Reading a minibinder interface on alpha-ribazole phosphatase

The target is a bacterial alpha-ribazole phosphatase, an enzyme of vitamin B12 biosynthesis. The site is built largely from loops, with help from neighboring helices, and it mixes aromatic rings and prolines with several positively charged side chains.

Target sequence: MTTLLVARHGETDWNREGRWQGWADPPLNDTGREQARRLAEELRSTDFDAVYSSDLRRALETAEILAAPHGAPVVADAGLREIDVGSWSGLTRAEIEERFPDGKRPDGETHEQHGARVRAAVIRIAGEHLGERILLVTHGGTIRSIHDVISDLPYHPVPNCHVLEVHFRDDRLTAPIG

The binder is a helical miniprotein of 66 residues, and it starts as: MTREEKYEEFKKLYRSVEDPLIKLNLLVSAFRKGIPDIIEAFDLYREGGLEEKLGITEPVFTEVLQ

Modelled complex:
Amino acid sequence: MTTLLVARHGETDWNREGRWQGWADPPLNDTGREQARRLAEELRSTDFDAVYSSDLRRALETAEILAAPHGAPVVADAGLREIDVGSWSGLTRAEIEERFPDGKRPDGETHEQHGARVRAAVIRIAGEHLGERILLVTHGGTIRSIHDVISDLPYHPVPNCHVLEVHFRDDRLTAPIG
Amino acid sequence: MTREEKYEEFKKLYRSVEDPLIKLNLLVSAFRKGIPDIIEAFDLYREGGLEEKLGITEPVFTEVLQ
Repeated sequence: MTTLLVARHGETDWNREGRWQGWADPPLNDTGREQARRLAEELRSTDFDAVYSSDLRRALETAEILAAPHGAPVVADAGLREIDVGSWSGLTRAEIEERFPDGKRPDGETHEQHGARVRAAVIRIAGEHLGERILLVTHGGTIRSIHDVISDLPYHPVPNCHVLEVHFRDDRLTAPIG
Repeated sequence: MTREEKYEEFKKLYRSVEDPLIKLNLLVSAFRKGIPDIIEAFDLYREGGLEEKLGITEPVFTEVLQ
């Protein structure tokens, strides 16, 4: 069994501005770095055998702050990226409505493609760490996708630097066994 | 069914649900499947009073749709 702690990255200015981020690469803002430092303090006594992150800056910066007290290297993995929102990248709702009046996203990933990419990446990583505890730093949409695999309960939106516990057992992702 | 008919059926379901968290989950799940579109999704978010009932602002709803 692998134990995974899956963290959402800290706040960016685009979170505050209501901009679609996807594969665009805004960094953490000051609030986001503070959130990550507080989470690092909460996790100071938690042992991790490995730390993985999406390769997008907002996730990597969060992961580096979380890993620093442990002296652990961060392994970047593009499989952990947020959904690619293509031409909607960096736009607000109002800008999208103006530029795409049919209300449809013309490019990027479908949610099915994103979910499949994430599941494959998380299962591959977890399978390399049987009997271990690992930290994964990723994005809000990615955490929703993982939640929907492991639970039939309604999803509660998670704040920046929220942590989801996931188990990997018998080649499957599950909720913690209670 | 046509797109218009699918959207009308979705609106009936969405309006029949009283629990704000369940309304949010229905809306996001349906948006991800392509009906409603983003314009319609924000209209239903406002109609459902989801900011008042859940504290979910428009910037947060943008994140939840992703």

All structures and outcomes here are computed, so every effect on binding is a prediction and not a measurement.

In the starting model, the binder's second helix runs past target residues P154 to P157, R144 and H111. Its third helix meets the target's R93, I96 and G103, and its C-terminal end lies near the target's R8, N15 and W20. Each round makes a mutation in the baseline, meaning the best design so far, and compares the variant with it.

We begin with F31L, and the variant's predicted affinity for the target drops sharply. F31, in the binder's second helix, rests against the target's W20 and W88, whereas leucine keeps no stable contact with the target. A salt bridge appears between binder R32 and target D148 but does not make up the difference. The likely reading is that the tryptophans need the reach and broad face of an aromatic ring. The baseline keeps F31.

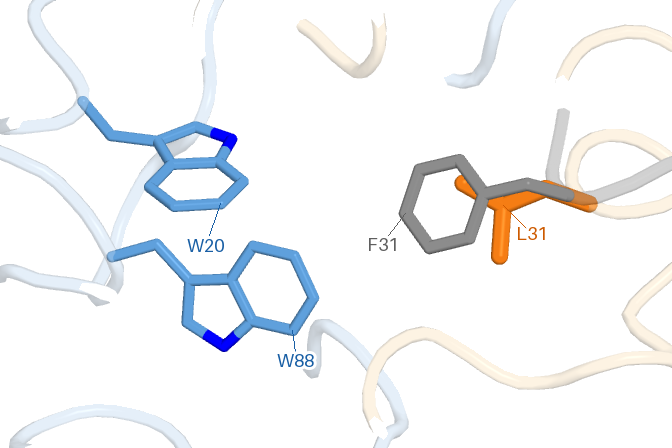
F31L beside target W20 and W88, with the old side chain in gray, the new one in orange and target residues in blue. Throughout, dashed lines are the polar contacts of just the one model drawn; the description keeps to bonds found in a majority of the models.

The takeaway for E63K is that predicted binding deteriorates badly. E63, in the binder's fifth helix, forms a salt bridge with target R8 and lies against target N15. The lysine variant cannot be placed reliably on the target, so we have no new contacts to read. Plausibly, reversing the charge turns attraction to R8 into repulsion. E63 stays.

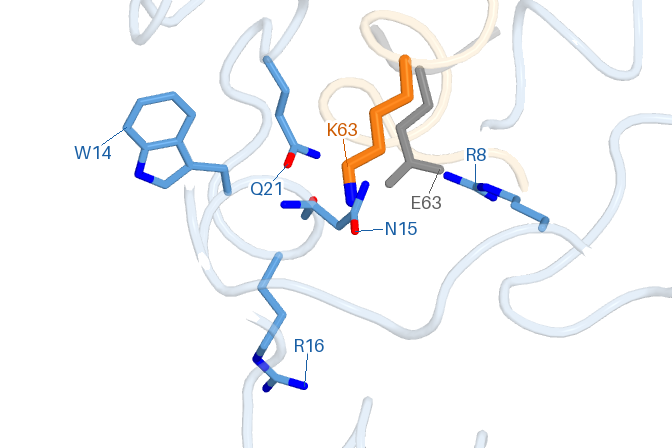
E63K laid onto the earlier design's pose, near target R8, N15 and R16.

With V60K, the binder is predicted to hold the target more tightly. Neither valine nor lysine at this fifth-helix position makes a consistent target contact in this comparison, so the contacts do not explain the gain. Lysine generally suits a helix and a solvent-exposed position better than valine does, which may contribute. V60K is carried into the baseline.

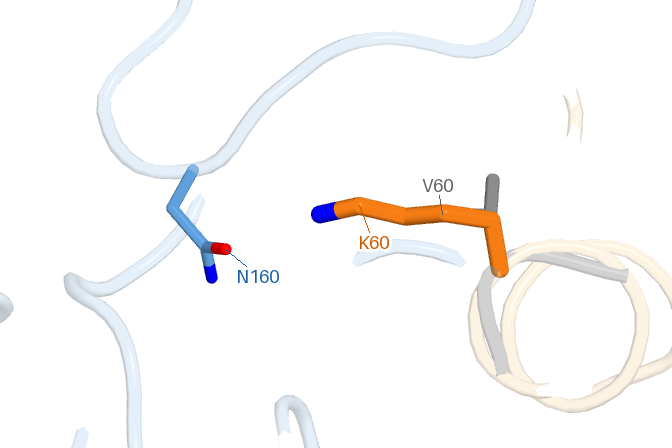
V60K, shown with target N160.

The F42A variant's computed affinity falls steeply. F42, in the binder's third helix, lies against target R93, and an aromatic face is a good partner for arginine's flat, charged end. With alanine, the model finds no dependable bound arrangement. The ring may support this contact, the binder's own fold, or both, and it is retained.

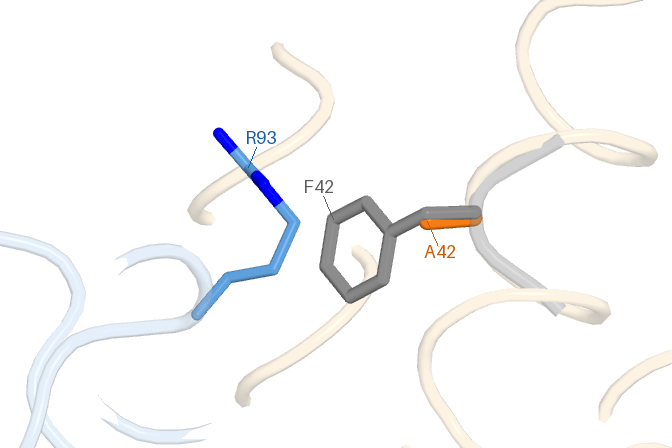
F42A laid onto the earlier design's pose, beside target R93.

For L26A, the prediction is that binding deteriorates greatly. Position 26 is in the binder's second helix, and neither side chain has a lasting contact with the target. The interface therefore offers no explanation. One possibility is that leucine helps pack the binder itself, keeping the contact residues of this helix in position. L26 remains.

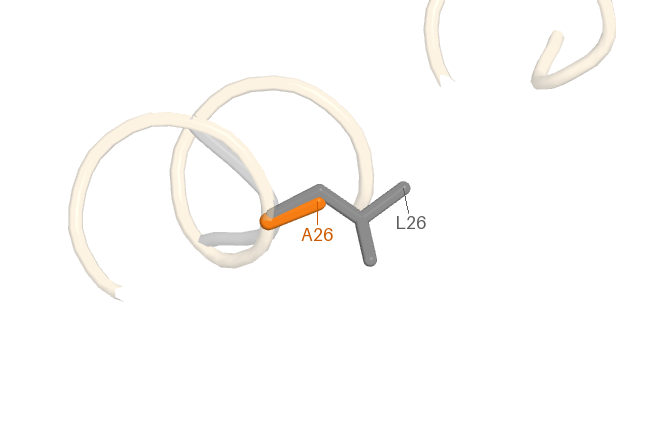
L26A, with no target residue close enough to be drawn.

As for T62D, the variant is expected to bind more loosely than the baseline. T62, in the fifth helix, touches the target's G18 and W20, while aspartate touches only W20. Some contacts form elsewhere, but binder F31 loses W20 and binder I38 loses target I96. A charged group probably fits this snug spot less well than threonine, with its nonpolar methyl. The mutation is dropped.

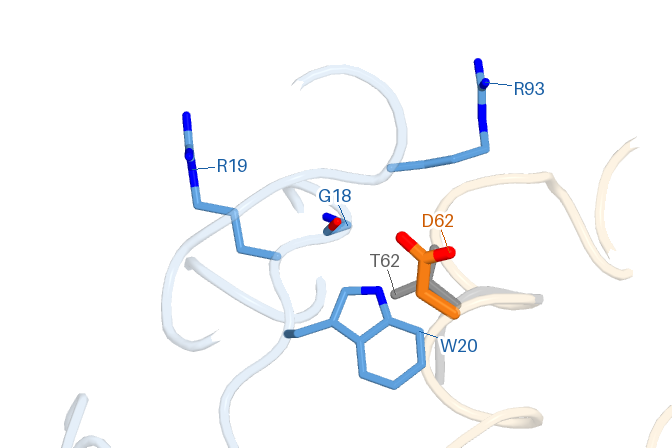
T62D among target G18, R19, W20 and R93.

The R46E variant's predicted affinity decreases by a wide margin. R46, in the binder's third helix, sits close to target R93, so an acid might seem a natural way to relieve repulsion. Yet the variant has no reliable bound pose, and the contacts do not say why. Binder E58 already pairs with R93, and a second acid nearby could disturb that arrangement. R46 is kept.

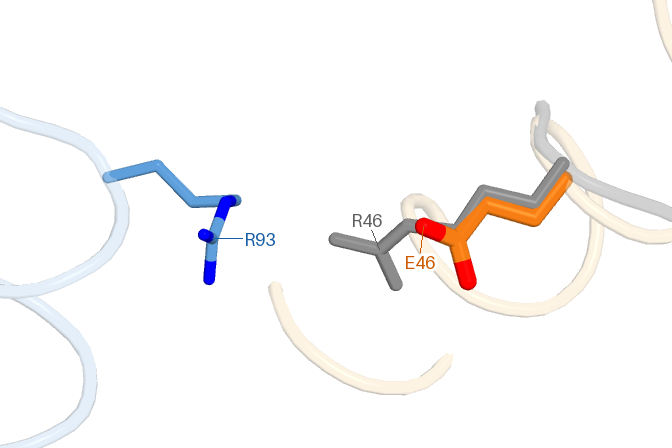
R46E laid onto the earlier design's pose, near target R93.

The result for Q66R is that modeled binding becomes much worse. Q66, the binder's last residue, lies against target W20 and hydrogen bonds through its backbone to target H111. Arginine keeps both, reaches the target's I83 and V85, and forms a salt bridge with its E82. It also brings positive charge close to target R8. That repulsion, or the cost of fitting in a bulky charged group, may outweigh the added contacts. Q66 stays.

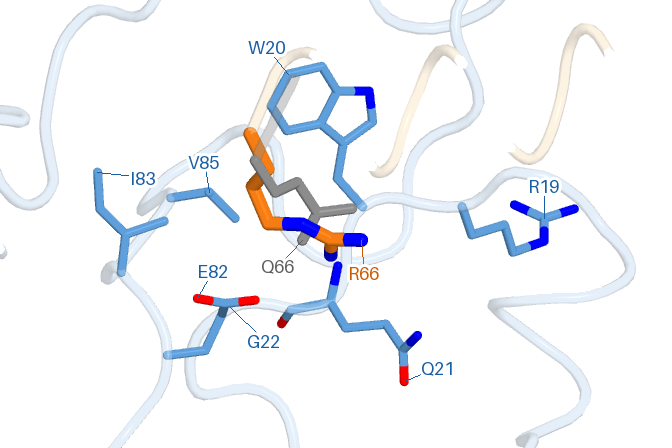
Q66R among target W20, Q21, E82, I83 and V85.

With E63L, the binder is predicted to grip the target more loosely. Leucine still touches target N15, but it gives up glutamate's hydrogen bond to that residue and the salt bridge to target R8. Taken with E63K, this suggests that the negative charge matters: removing it is costly, and reversing it is costlier. The baseline keeps its glutamate.

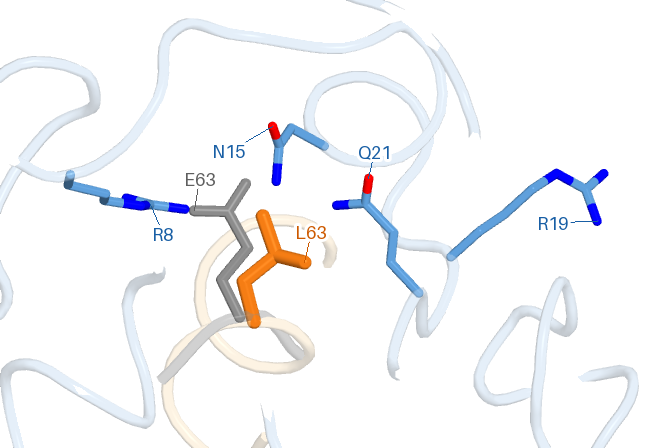
E63L near target R8, N15, R19 and Q21.

The F42S variant's computed affinity decreases. Serine still touches target R93, and binder I38 now reaches R93 too, while binder L24 loses target P157. Both small replacements at position 42 fall short of phenylalanine, consistent with a need for its large surface. The contacts do not reveal why serine is less damaging than alanine. F42 stays again.

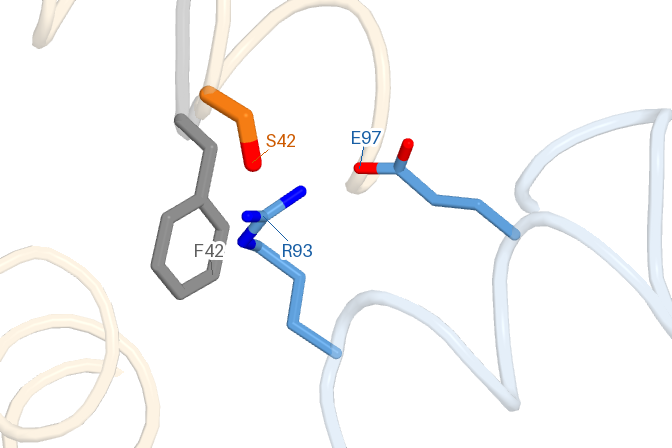
F42S beside target R93 and E97.

The takeaway for Q66N is that predicted binding holds about steady. Asparagine keeps the contact with target W20 and adds the target's E82 and I83, although the backbone hydrogen bond to target H111 is no longer seen. Set beside Q66R, this suggests that the terminus accepts either neutral amide more readily than a long, positive side chain. With no clear gain, the baseline keeps Q66.

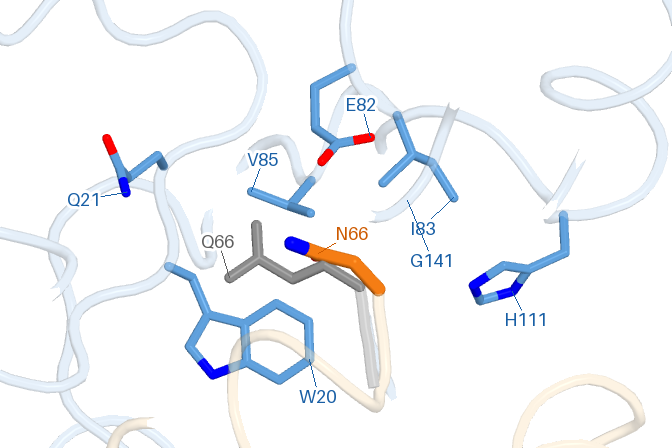
Q66N among target W20, Q21, E82, I83 and H111.

As for L24K, the variant is expected to bind far more loosely. L24, in the second helix, sits against target P157, whereas lysine only grazes the target's Y155 and P157. The neighbors suffer too: binder L21 loses target P154, and binder N25 loses its contact with Y155, including the hydrogen bond to its backbone. A charge on this largely nonpolar patch appears to loosen the whole stretch. L24 is retained.

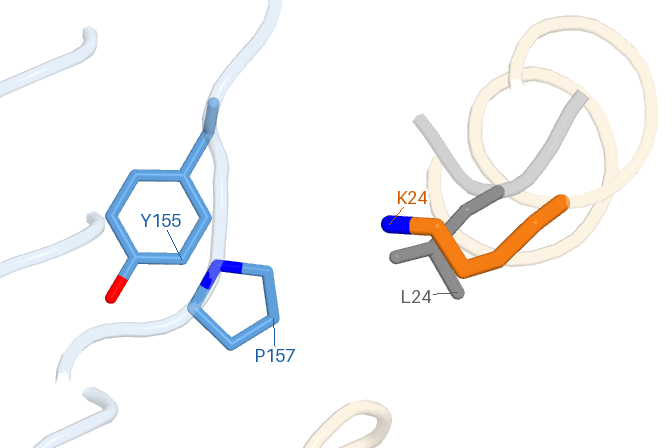
L24K next to target Y155 and P157.

The D37I variant's predicted affinity drops heavily. D37 lies in the loop before the binder's third helix and touches target G103. With isoleucine, no trustworthy complex emerges. Aspartate often caps the start of a helix, which isoleucine cannot do, so the mutation may unsettle binder I38 and its backbone hydrogen bond to G103. The mutation is discarded.

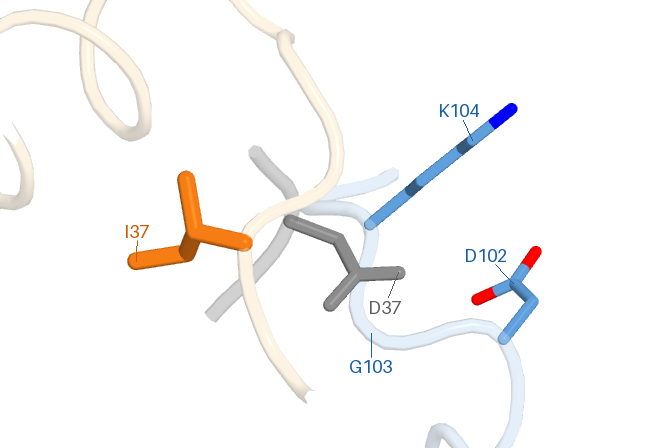
D37I laid onto the earlier design's pose, near target D102, G103 and K104.

For V64L, the prediction is that binding improves. Both side chains, in the fifth helix, rest against target P157. With leucine, binder L65 gains a hydrogen bond from its backbone to target H111, while binder L24 loses P157 and binder L21 loses target P154. Leucine's longer reach and greater liking for helices may seat the binder's tail better. V64L joins V60K in the baseline.

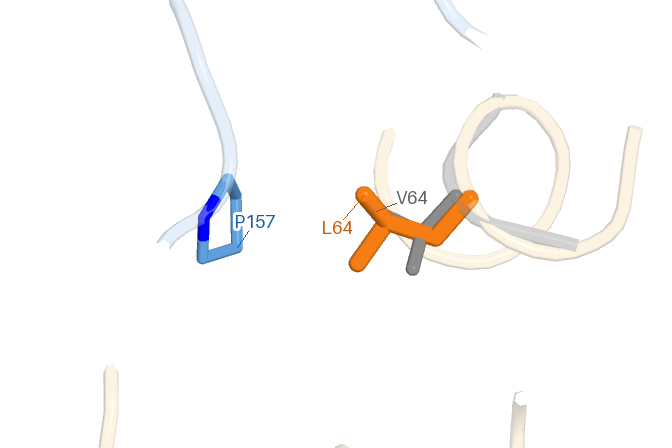
V64L against target P157.

With R32T, the binder is predicted to hold the target more loosely. R32, in the second helix, lies along the target's H111 and R144, despite sharing the latter's charge. Threonine touches and hydrogen bonds to R144, but its link to H111 is a backbone hydrogen bond. Meanwhile, binder L21 loses target H156 and binder N25 loses target P154. Arginine's long side chain seems worth more than the repulsion costs, and it stays.

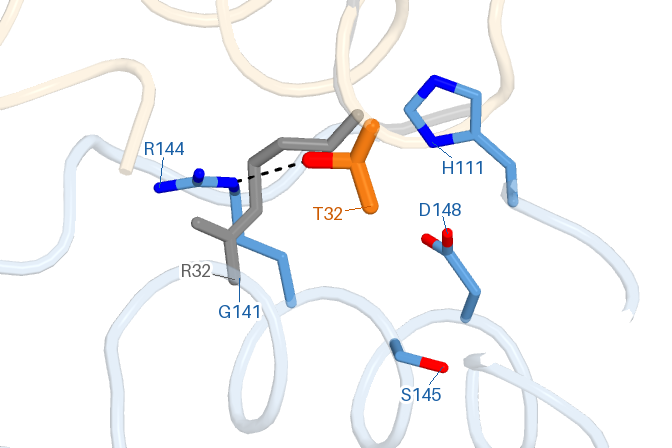
R32T with target H111, R144 and S145, the old binder laid onto the new pose.

The N25F variant's computed affinity decreases sharply. N25, in the second helix, fits against the target's P154 and Y155 and hydrogen bonds to the Y155 backbone. The phenylalanine variant does not settle into a credible pose. Its ring cannot supply that hydrogen bond and is probably too bulky for the space. N25 remains.

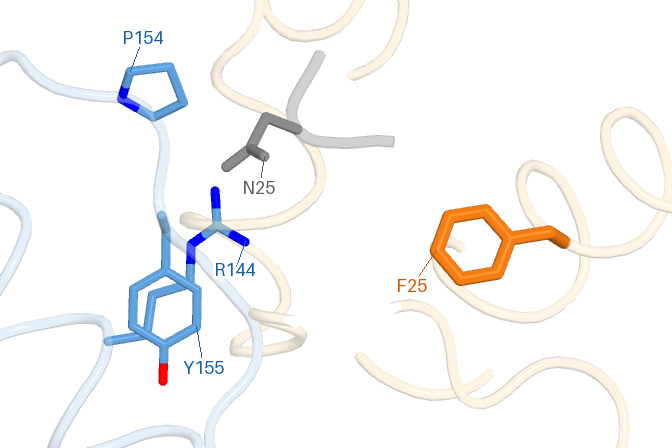
N25F laid onto the earlier design's pose, near target R144, P154 and Y155.

The result for R32G is that predicted binding deteriorates. Glycine offers a backbone hydrogen bond to target H111 but has no side chain to lay against H111 or R144. Binder N25 shifts toward target H156 and loses its hydrogen bond to the Y155 backbone. As with threonine, shortening position 32 appears to remove support for this helix's placement. R32 is kept.

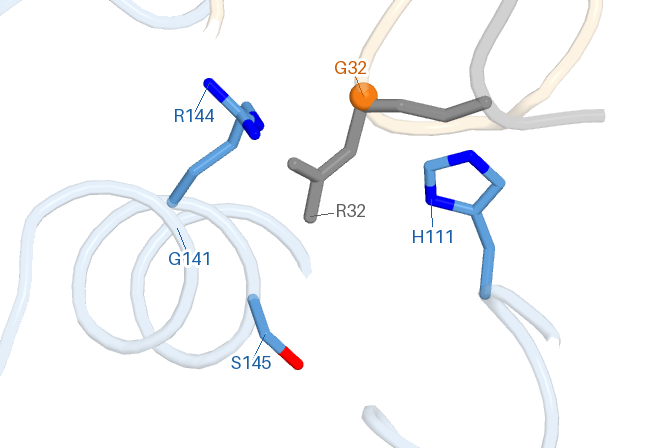
R32G near target H111, G141, R144 and S145.

The best design overall is V60K/V64L: MTREEKYEEFKKLYRSVEDPLIKLNLLVSAFRKGIPDIIEAFDLYREGGLEEKLGITEPKFTELLQ

It is predicted to bind far better than the starting design, and its interface is modeled with confidence. In this complex, binder K60 hydrogen bonds to the backbone of target V158, although it also lies near the positive target R8. That bond was not evident when the lysine was introduced, so it is only a tentative explanation for the gain.

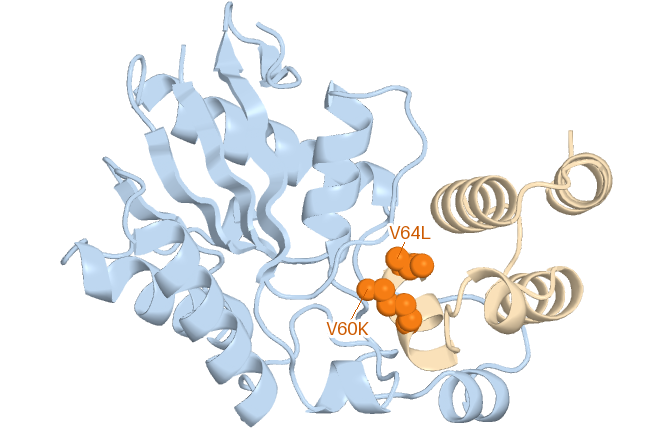
The whole final complex, with the target in pale blue, the binder in pale orange and the side chains changed by V60K/V64L as orange spheres.

What does this target want from a binder? The predictions favor aromatic rings at binder position 31, against target W20 and W88, and at 42, against target R93. They favor glutamate at 63 for target R8 and N15, and a small hydrogen-bonding side chain at 25 for the backbone of target Y155. Near target P157 they prefer leucine at 24 and 64, and along target H111 and R144, a long arginine at 32. Lysine at 60, threonine at 62 and a neutral amide at 66 suit the binder's tail. L26, D37 and R46 are worth preserving, possibly for structural reasons. Binder I38 also lies against the target's W20, W88, I96 and G103, though its importance is untested.

The predictions argue against shrinking the side chains at 26, 31, 32 or 42, adding bulk at 25, or placing positive charge at 24, 63 or 66 and negative charge at 46 or 62. They also caution against removing a residue merely because it sits near a like charge, since every replacement tried for binder R32 and R46 lowers the computed affinity.